# Minibinder design against Bacillota methionine synthase

The target is methionine synthase from Bacillota, possibly a single domain of it.

Target sequence: MNKIITEIKQGLMDGDAQQVKEKTELALAYGVKPKKIIQQGLLPTMQSISQKFYKGEIFIPDVLMSSRAMHASLYVLQPILSLSNETSKGIVVVGTVAGDLHDIGKNMVSMMLKGAGYRVIDLGIDVPATDFITAVHKHKPDVLAMSALLTTTMGELGKVVMALKEKGLRQQVKIIIGGAPVTPEFAMAVEADAYAADSFSAIEVVNALVGEKVELFTVS

Starting binder sequence: MSERLEKILEQAFEVYEEWREDFPDDPEADDTFISFLRVYLRKYGLEELTEEIWEEIRRRRRER

Modelled complex:
């Protein structure tokens, strides 16, 4: 079981999308949970690969090939992670706050939300508060999902919430925040509606905020 | 066009061709590729050129 996850990680490092796809399918066949594959295989490995890229140890074709391999795994996992049906579920705006350059978790959340039936508007990374406000005003989303992956950028989450209040838009949208340094206590302090501990739980939290359903234990 | 930019474009184009072969029926394949390309171009200060690079990638593919 852990050998299969190791093979997924090796495939990501090698940029071998076929191996990652096949080992993801094999892991599922052996009863490995999608959450474990994501949290122990995909996320930490892609984070390590991204760090090597920023250090100059590998280059654009290497990281793009690894990103392709991660996409292959997520594509296998997506139907299982969503309780998808054919009904429209709503609009979600997604972005990483200003000064934060990390995108891997956001791309995973976006892909899984699309698979779950949401229309996703992805603002990208390094998104200033004004762009979040414009997107909320223009698209009238059901959920605004924001992430900060550095302690130095966490304050931007609060700035967006405050700016939405100042513009009279706060009550029109549910706000979920996440990222490695974000805690439930911080989410409460900035008056977000919800907190997601990881990319997997983010989907369940979005489902709950939109449908007000309790399909699993709620998170706060 | 800088020598670095042209090399990046050639390398990204080669990966994109394999990307399309791996995900021929995925309607989100292009958007996913662009999203990752944009992130990685940022290291070189080229994020603002993402759309120009993407348009050139598409042009080269059409000419095959």
């Amino acid at each position: 079981m852990n050998k299969i996850i190791t093979e997924i990680k090796q495939g990501l490092m090698d940029g071998d999308a076929q191996q990652v796809k096949e080992k993801t399918e094999l892991a599922l066949a052996y009863g490995v949970k999608p959450k474990k594959i994501i949290q122990q295989g995909l996320l930490p490995t892609m984070q390590s690969i991204s760090q090597k890229f920023y250090k100059g140890e590998i280059f654009i074709p290497d990281v793009l090939m690894s990103s392709r391999a991660m996409h292959a795994s997520l594509y296998v996992l997506q139907p299982i992670l969503s309780l998808s049906n054919e009904t429209s579920k709503g609009i979600v705006v997604v972005g990483t706050v200003a000064g934060d350059l990390h995108d891997i978790g956001k791309n995973m959340v976006s892909m899984m939300l699309k698979g779950a039936g949401y229309r996703v508007i992805d603002l990208g990374i390094d998104v200033p508060a004004t762009d979040f406000i414009t997107a909320v005003h223009k698209h009238k989303p059901d959920v605004l999902a924001m992430s900060a992956l550095l302690t130095t950028t966490m304050g931007e989450l609060g700035k967006v919430v405050m700016a939405l209040k100042e513009k009279g838009l706060r009550q029109q949208v549910k706000i979920i925040i996440g990222g490695a340094p974000v805690t439930p206590e911080f989410a409460m302090a900035v008056e977000a509606d919800a907190y997601a501990a990881d990319s997997f739980s983010a989907i369940e939290v979005v489902n709950a905020l939109v449908g007000e359903k309790v399909e699993l234990f709620t998170v706060s | 066009m800088s020598e670095r930019l042209e090399k990046i474009l050639e390398q990204a184009f080669e990966v994109y061709e394999e990307w399309r072969e791996d995900f021929p029926d995925d309607p989100e394949a292009d958007d996913t590729f662009i999203s990752f390309l944009r992130v990685y171009l940022r290291k070189y200060g080229l994020e603002e050129l993402t759309e120009e690079i993407w348009e050139e990638i598409r042009r080269r593919r059409r000419e095959r």

All structures and effects on binding described here are computed, and none has been tested by experiment.

Design 1. Binder Gln11 goes to Arg and Asp22 to Gly, both in the first helix. Gln11 rests on target Pro61, while Asp22 forms a salt bridge with target Arg68. The change is predicted to hurt binding badly, and the starting binder remains the working design. No reliable bound structure emerges. Losing the charge pair and placing glycine in a helix are plausible costs, but the two substitutions cannot be separated.

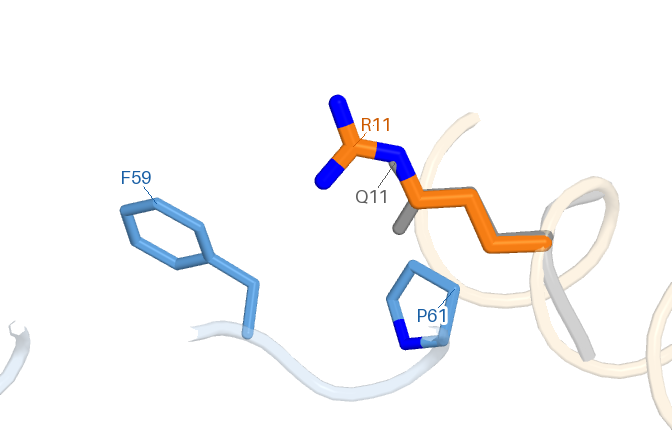
Gln11 to Arg, overlaid on the earlier pose near target Phe59 and Pro61, with the old side chain in gray, the new one in orange and target residues in blue. The close-ups each come from a single predicted structure, whose polar contacts are dashed; the description keeps to bonds found in a majority of the models.

Design 2. Binder Thr32, in the second helix, goes to Phe. The threonine touches only target His71. The predicted verdict is stabilizing for binding, and this becomes the working design. Phe32 keeps His71 and reaches target Leu74, Met108 and Met111, while binder Trp19 gains a hydrogen bond to His71. The ring probably covers a largely hydrophobic patch that threonine is too small to fill.

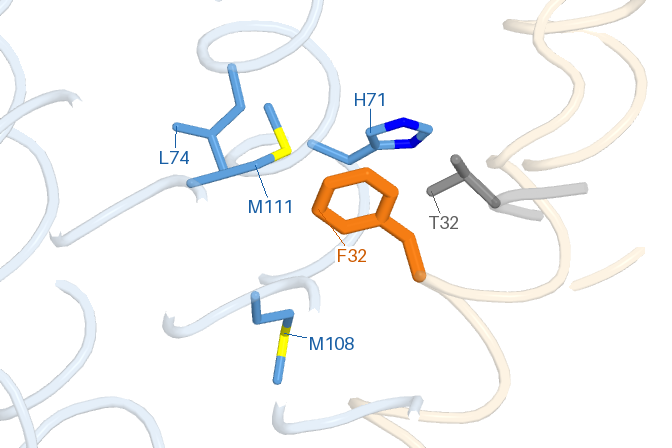
Thr32 to Phe, with target His71, Leu74, Met108 and Met111.

Design 3. Binder Trp19 goes to Glu and Glu28 to Asn. From the first helix, Trp19 lies against target Leu64, Ser67, Arg68 and His71, hydrogen bonding to the last; Glu28, in the second, only grazes target Gln78 and Met111. The takeaway is that predicted binding deteriorates sharply, so both are dropped. The complex cannot be modeled with confidence. Removal of the broad indole ring is the likelier cause, although neither substitution is tried alone.

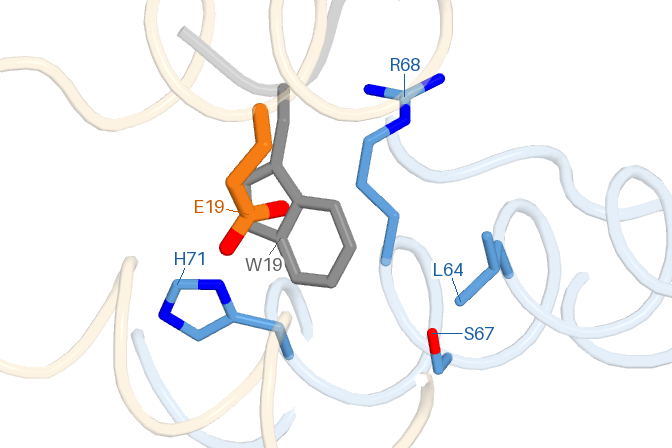
Trp19 to Glu, with target Leu64, Ser67, Arg68 and His71.

Design 4. Binder Ser35, in the second helix, goes to Ala. The serine hydrogen bonds to the backbone of target loop residues Ile104 and Gly105 and touches Ile104 and Met108. Here the substitution keeps predicted binding about steady, and it is not adopted. Ala35 retains the packing without those hydrogen bonds, and the backbone of binder Val39 gains one to target Tyr54. The serine hydroxyl appears dispensable.

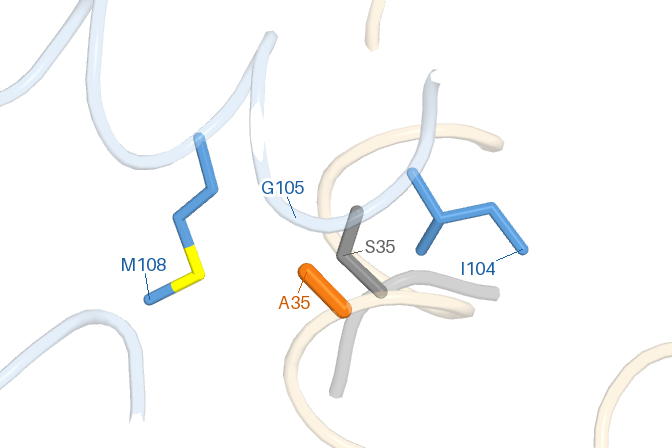
Ser35 to Ala, with target Ile104, Gly105 and Met108.

Design 5. Binder Ser35 goes to Thr, again replacing the contacts with target Ile104, Gly105 and Met108. The change is predicted to be roughly neutral for binding, and serine stays. Thr35 touches only Met108 and, despite its hydroxyl, does not reproduce the backbone hydrogen bonds. Together with the alanine result, this suggests that small side chains are about interchangeable here.

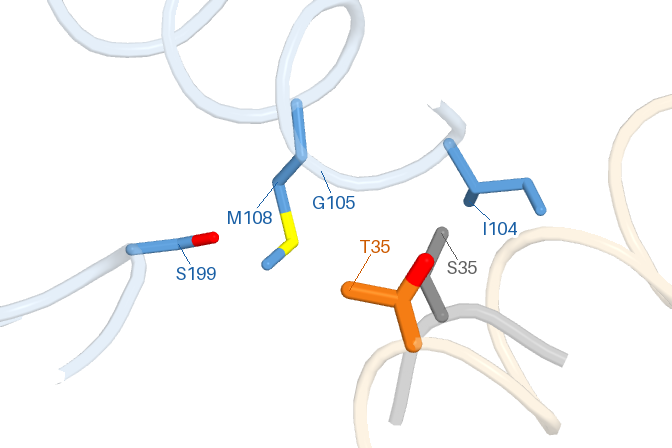
Ser35 to Thr, with target Ile104, Gly105, Met108 and Ser199.

Design 6. Binder Ser35 goes to His and Val39, one helical turn along, to Arg. Ser35 sits against target Ile104, Gly105 and Met108, whereas Val39 has no consistent partner on the target. The modeled verdict on the pair is stabilizing for binding, and both enter the working design. His35 touches target Gly105, Met108, Asp198 and Ser199, hydrogen bonding to the backbone and side chain of Ser199. Arg39 forms a salt bridge with Asp198, hydrogen bonds to target Ser50 and lies on target Phe200. The longer side chains seem to reach polar partners that the short ones miss, though the gain cannot be assigned to either alone.

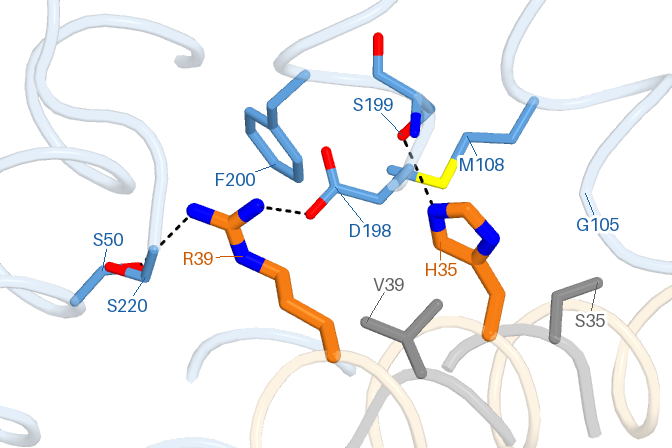
Ser35 to His and Val39 to Arg, with target Ser50, Gly105, Met108, Asp198, Ser199, Phe200 and Ser220.

Design 7. Binder Ala12, in the first helix, goes to Tyr. The alanine makes only glancing contact with target Ile60 and Leu64. Binding is expected to deteriorate greatly, and the working design keeps alanine. Tyr12 does settle against Ile60, but binder Trp19 loses contact with Leu64. The ring may be too bulky for this spot and disturb neighboring packing, although the contacts alone do not account for so large a loss.

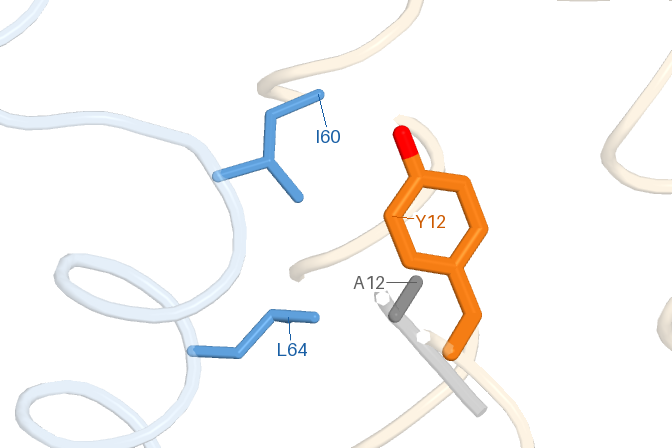
Ala12 to Tyr, with target Ile60 and Leu64.

Design 8. Binder Phe33, in the second helix, goes to Leu. In the working design the phenylalanine just brushes target Leu64. Here the substitution lowers predicted binding steeply and is discarded. No dependable pose is found, which so marginal a target contact does not explain. The ring may instead support the binder's own core and hold its helices in position.

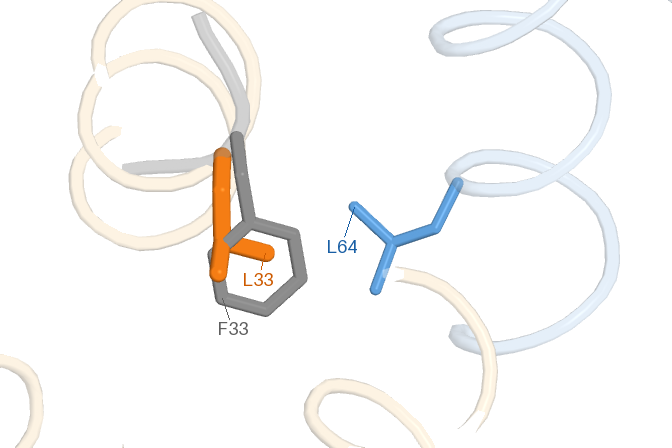
Phe33 to Leu, overlaid on the earlier pose beside target Leu64.

Design 9. Binder Phe32 goes to Pro. The ring covers target His71, Leu74, Met108 and Met111. The change is predicted to hurt binding severely, so Phe32 stays. The variant has no convincing placement on the target. Proline cannot span the same patch, and it lacks the backbone NH used in helical hydrogen bonding, so it probably both removes packing and distorts the second helix.

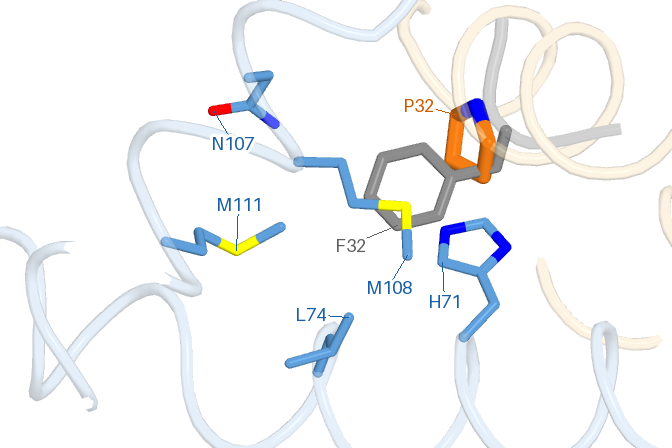
Phe32 to Pro, overlaid on the earlier pose with target His71, Leu74, Asn107, Met108 and Met111.

Design 10. Binder Phe36, in the second helix, goes to Met. The phenylalanine sits among target Ser67, Met70, Met108 and Phe200. The computed verdict is stabilizing for binding, and Met36 joins the working design. It touches the same target residues, while binder Trp19 loses target Leu64 and binder Trp54 loses target Ile104, so added contacts do not explain the gain. A flexible, unbranched chain may fit this mostly hydrophobic site with less strain than a rigid ring.

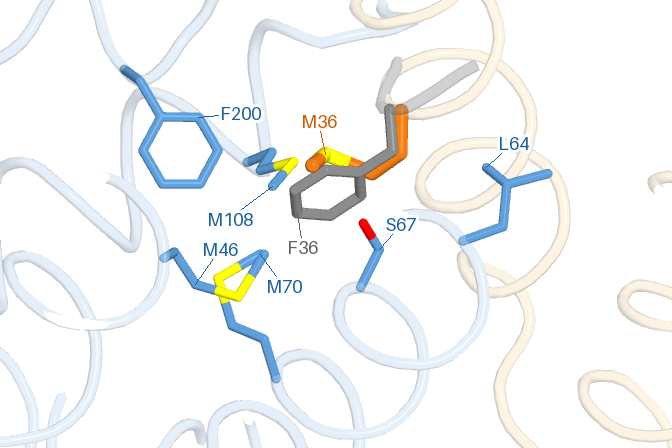
Phe36 to Met, with target Met46, Leu64, Ser67, Met70, Met108 and Phe200.

Design 11. Binder Tyr40, in the second helix, goes to Phe. The tyrosine packs against target Ser50, Phe53 and Val63 and hydrogen bonds to Ser50. The takeaway is that modeled binding deteriorates, and tyrosine is retained. Phe40 preserves the packing but has no hydroxyl to offer Ser50. Because little else differs, that hydrogen bond probably makes a real contribution.

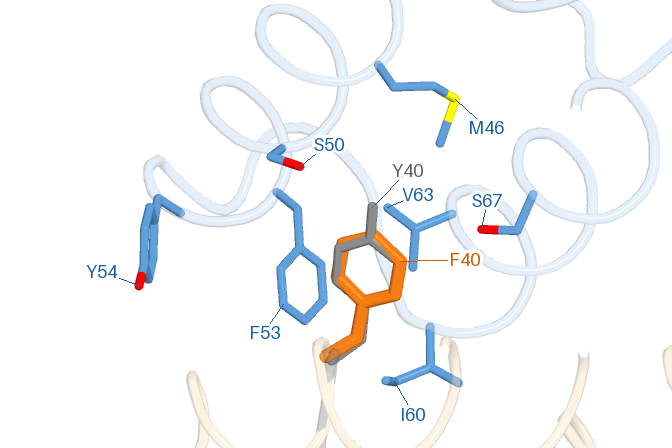
Tyr40 to Phe, with target Met46, Ser50, Phe53, Tyr54, Ile60, Val63 and Ser67.

Design 12. Binder Met36 goes to Ile. The methionine contacts target Ser67, Met70, Met108 and Phe200. Here the substitution lowers expected binding by a wide margin, and Met36 stays. Ile36 trades Met70 for target Leu64; in the first helix, binder Glu18 and Asp22 lose their packing on target Met65 and Arg68, respectively. Both methionine and phenylalanine reach Met70, so the shorter, beta-branched isoleucine probably fills the site poorly despite being hydrophobic.

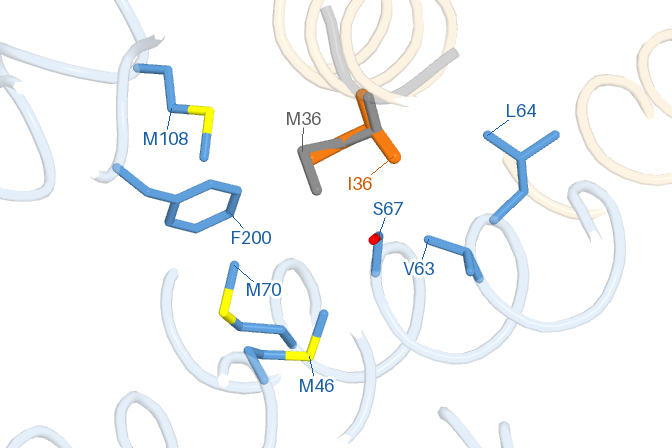
Met36 to Ile, with target Met46, Val63, Leu64, Ser67, Met70, Met108 and Phe200.

Design 13. Binder Tyr40 goes to Met, replacing the side chain that hydrogen bonds to target Ser50 and lies against Ser50, Phe53 and Val63. The change is predicted to hurt binding heavily and is not carried forward. Met40 keeps Phe53 and Val63 and adds target Ile60, but loses Ser50 entirely. Binder Met36 also slips off target Met70. The larger drop than with phenylalanine suggests that the ring matters as well as the hydroxyl.

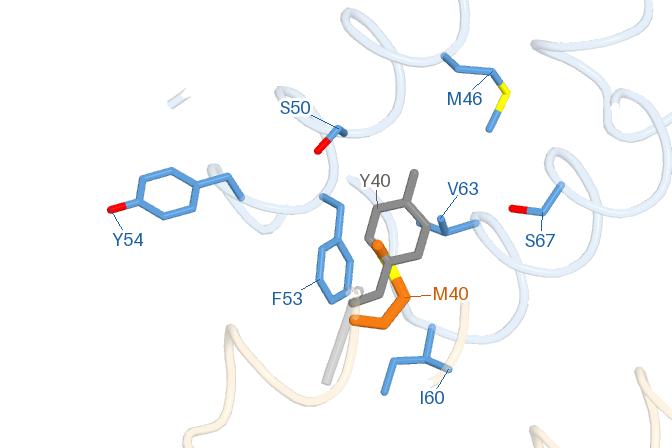
Tyr40 to Met, with target Met46, Ser50, Phe53, Tyr54, Ile60, Val63 and Ser67.

Design 14. Binder Glu18, in the first helix, goes to Asp. The glutamate rests on target Met65 and forms a salt bridge with target Arg68. The predicted verdict is about neutral for binding, and the working design is unchanged. The shorter Asp18 leaves Met65 and hardly reaches Arg68, and binder Asp22 also stops packing against that arginine. The Glu18 salt bridge seems to contribute little, perhaps because water competes for its charges.

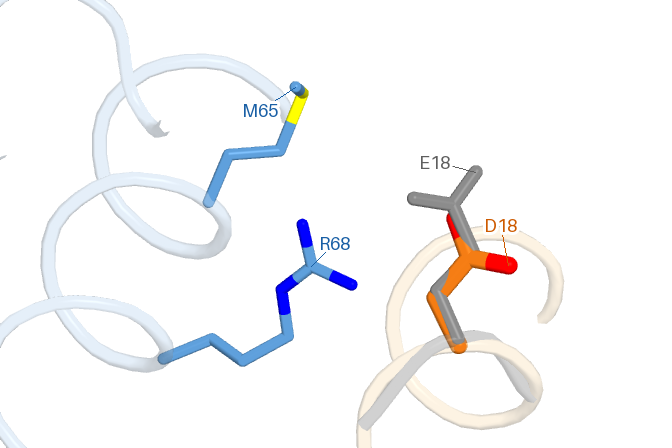
Glu18 to Asp, with target Met65 and Arg68.

Design 15. Binder Phe23, in the loop between the first two helices, goes to Trp. The phenylalanine lies against target His71, Ala72 and Tyr75. Predicted binding deteriorates, so Phe23 is kept. Trp23 touches the same residues, but binder Asp26 loses its hydrogen bond to His71 and binder Asp22 its packing on target Arg68. The larger ring may displace its neighbors, at a cost that small packing gains elsewhere do not repay.

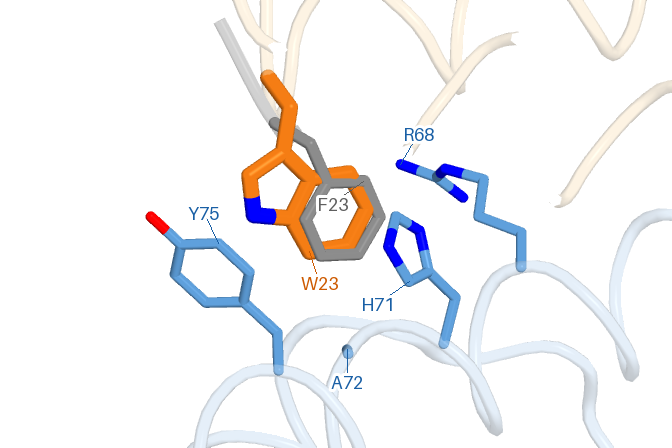
Phe23 to Trp, with target Arg68, His71, Ala72 and Tyr75.

Design 16. Binder Arg39 goes to His. The arginine hydrogen bonds to target Ser50, packs against target Asp198 and Phe200, and forms a salt bridge with Asp198. Here the substitution lowers computed binding, and arginine stays. His39 keeps the packing and hydrogen bonds to Asp198, but the salt bridge and the link to Ser50 disappear. Shorter and mostly uncharged at neutral pH, histidine probably cannot serve both partners.

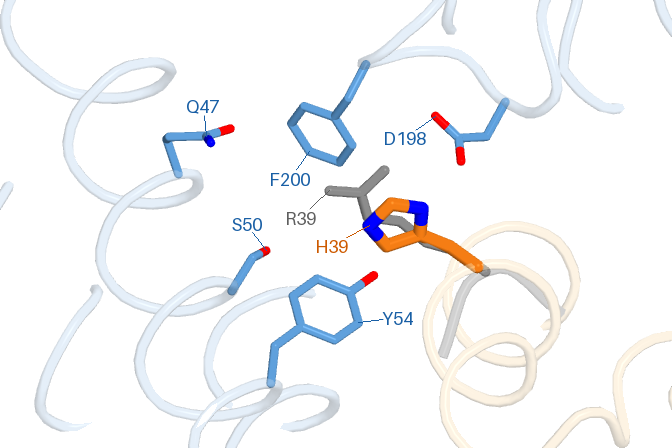
Arg39 to His, with target Gln47, Ser50, Tyr54, Asp198 and Phe200.

The best design overall is design 10, which carries Thr32 to Phe, Ser35 to His, Phe36 to Met and Val39 to Arg. It is predicted to bind far better than the starting binder, and its interface is modeled with confidence.

Final binder sequence: MSERLEKILEQAFEVYEEWREDFPDDPEADDFFIHMLRRYLRKYGLEELTEEIWEEIRRRRRER

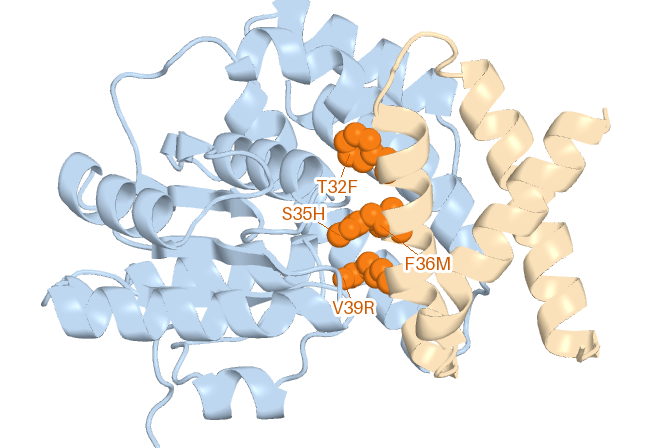
The whole final complex, with the target in pale blue, the binder in pale orange and the side chains that differ from the start as orange spheres.

The predictions favor a binder whose second helix combines well-fitted hydrophobic groups with polar side chains long enough to find partners. Binder position 32 suits an aromatic ring against target His71, Leu74 and Met108. Position 36 does best with flexible methionine among target Ser67, Met70, Met108 and Phe200, and position 40 with tyrosine, whose ring meets target Phe53 and Val63 and whose hydroxyl meets Ser50. His35 and Arg39 are favored as a pair, engaging target Ser199, Asp198 and Ser50, with arginine preferred to histidine at 39.

Elsewhere on the binder, the models favor keeping Phe23 against target His71, Ala72 and Tyr75, and Phe33 despite its slight target contact. Trp19 and Asp22, both beside target Arg68, also look worth keeping, although each is changed only alongside another residue. Position 18 tolerates either acidic side chain. The substitutions to avoid, on these predictions, are a bulky ring at 12, a larger ring at 23, proline at 32, leucine at 33, beta-branched isoleucine at 36, and loss of the hydroxyl or ring at 40.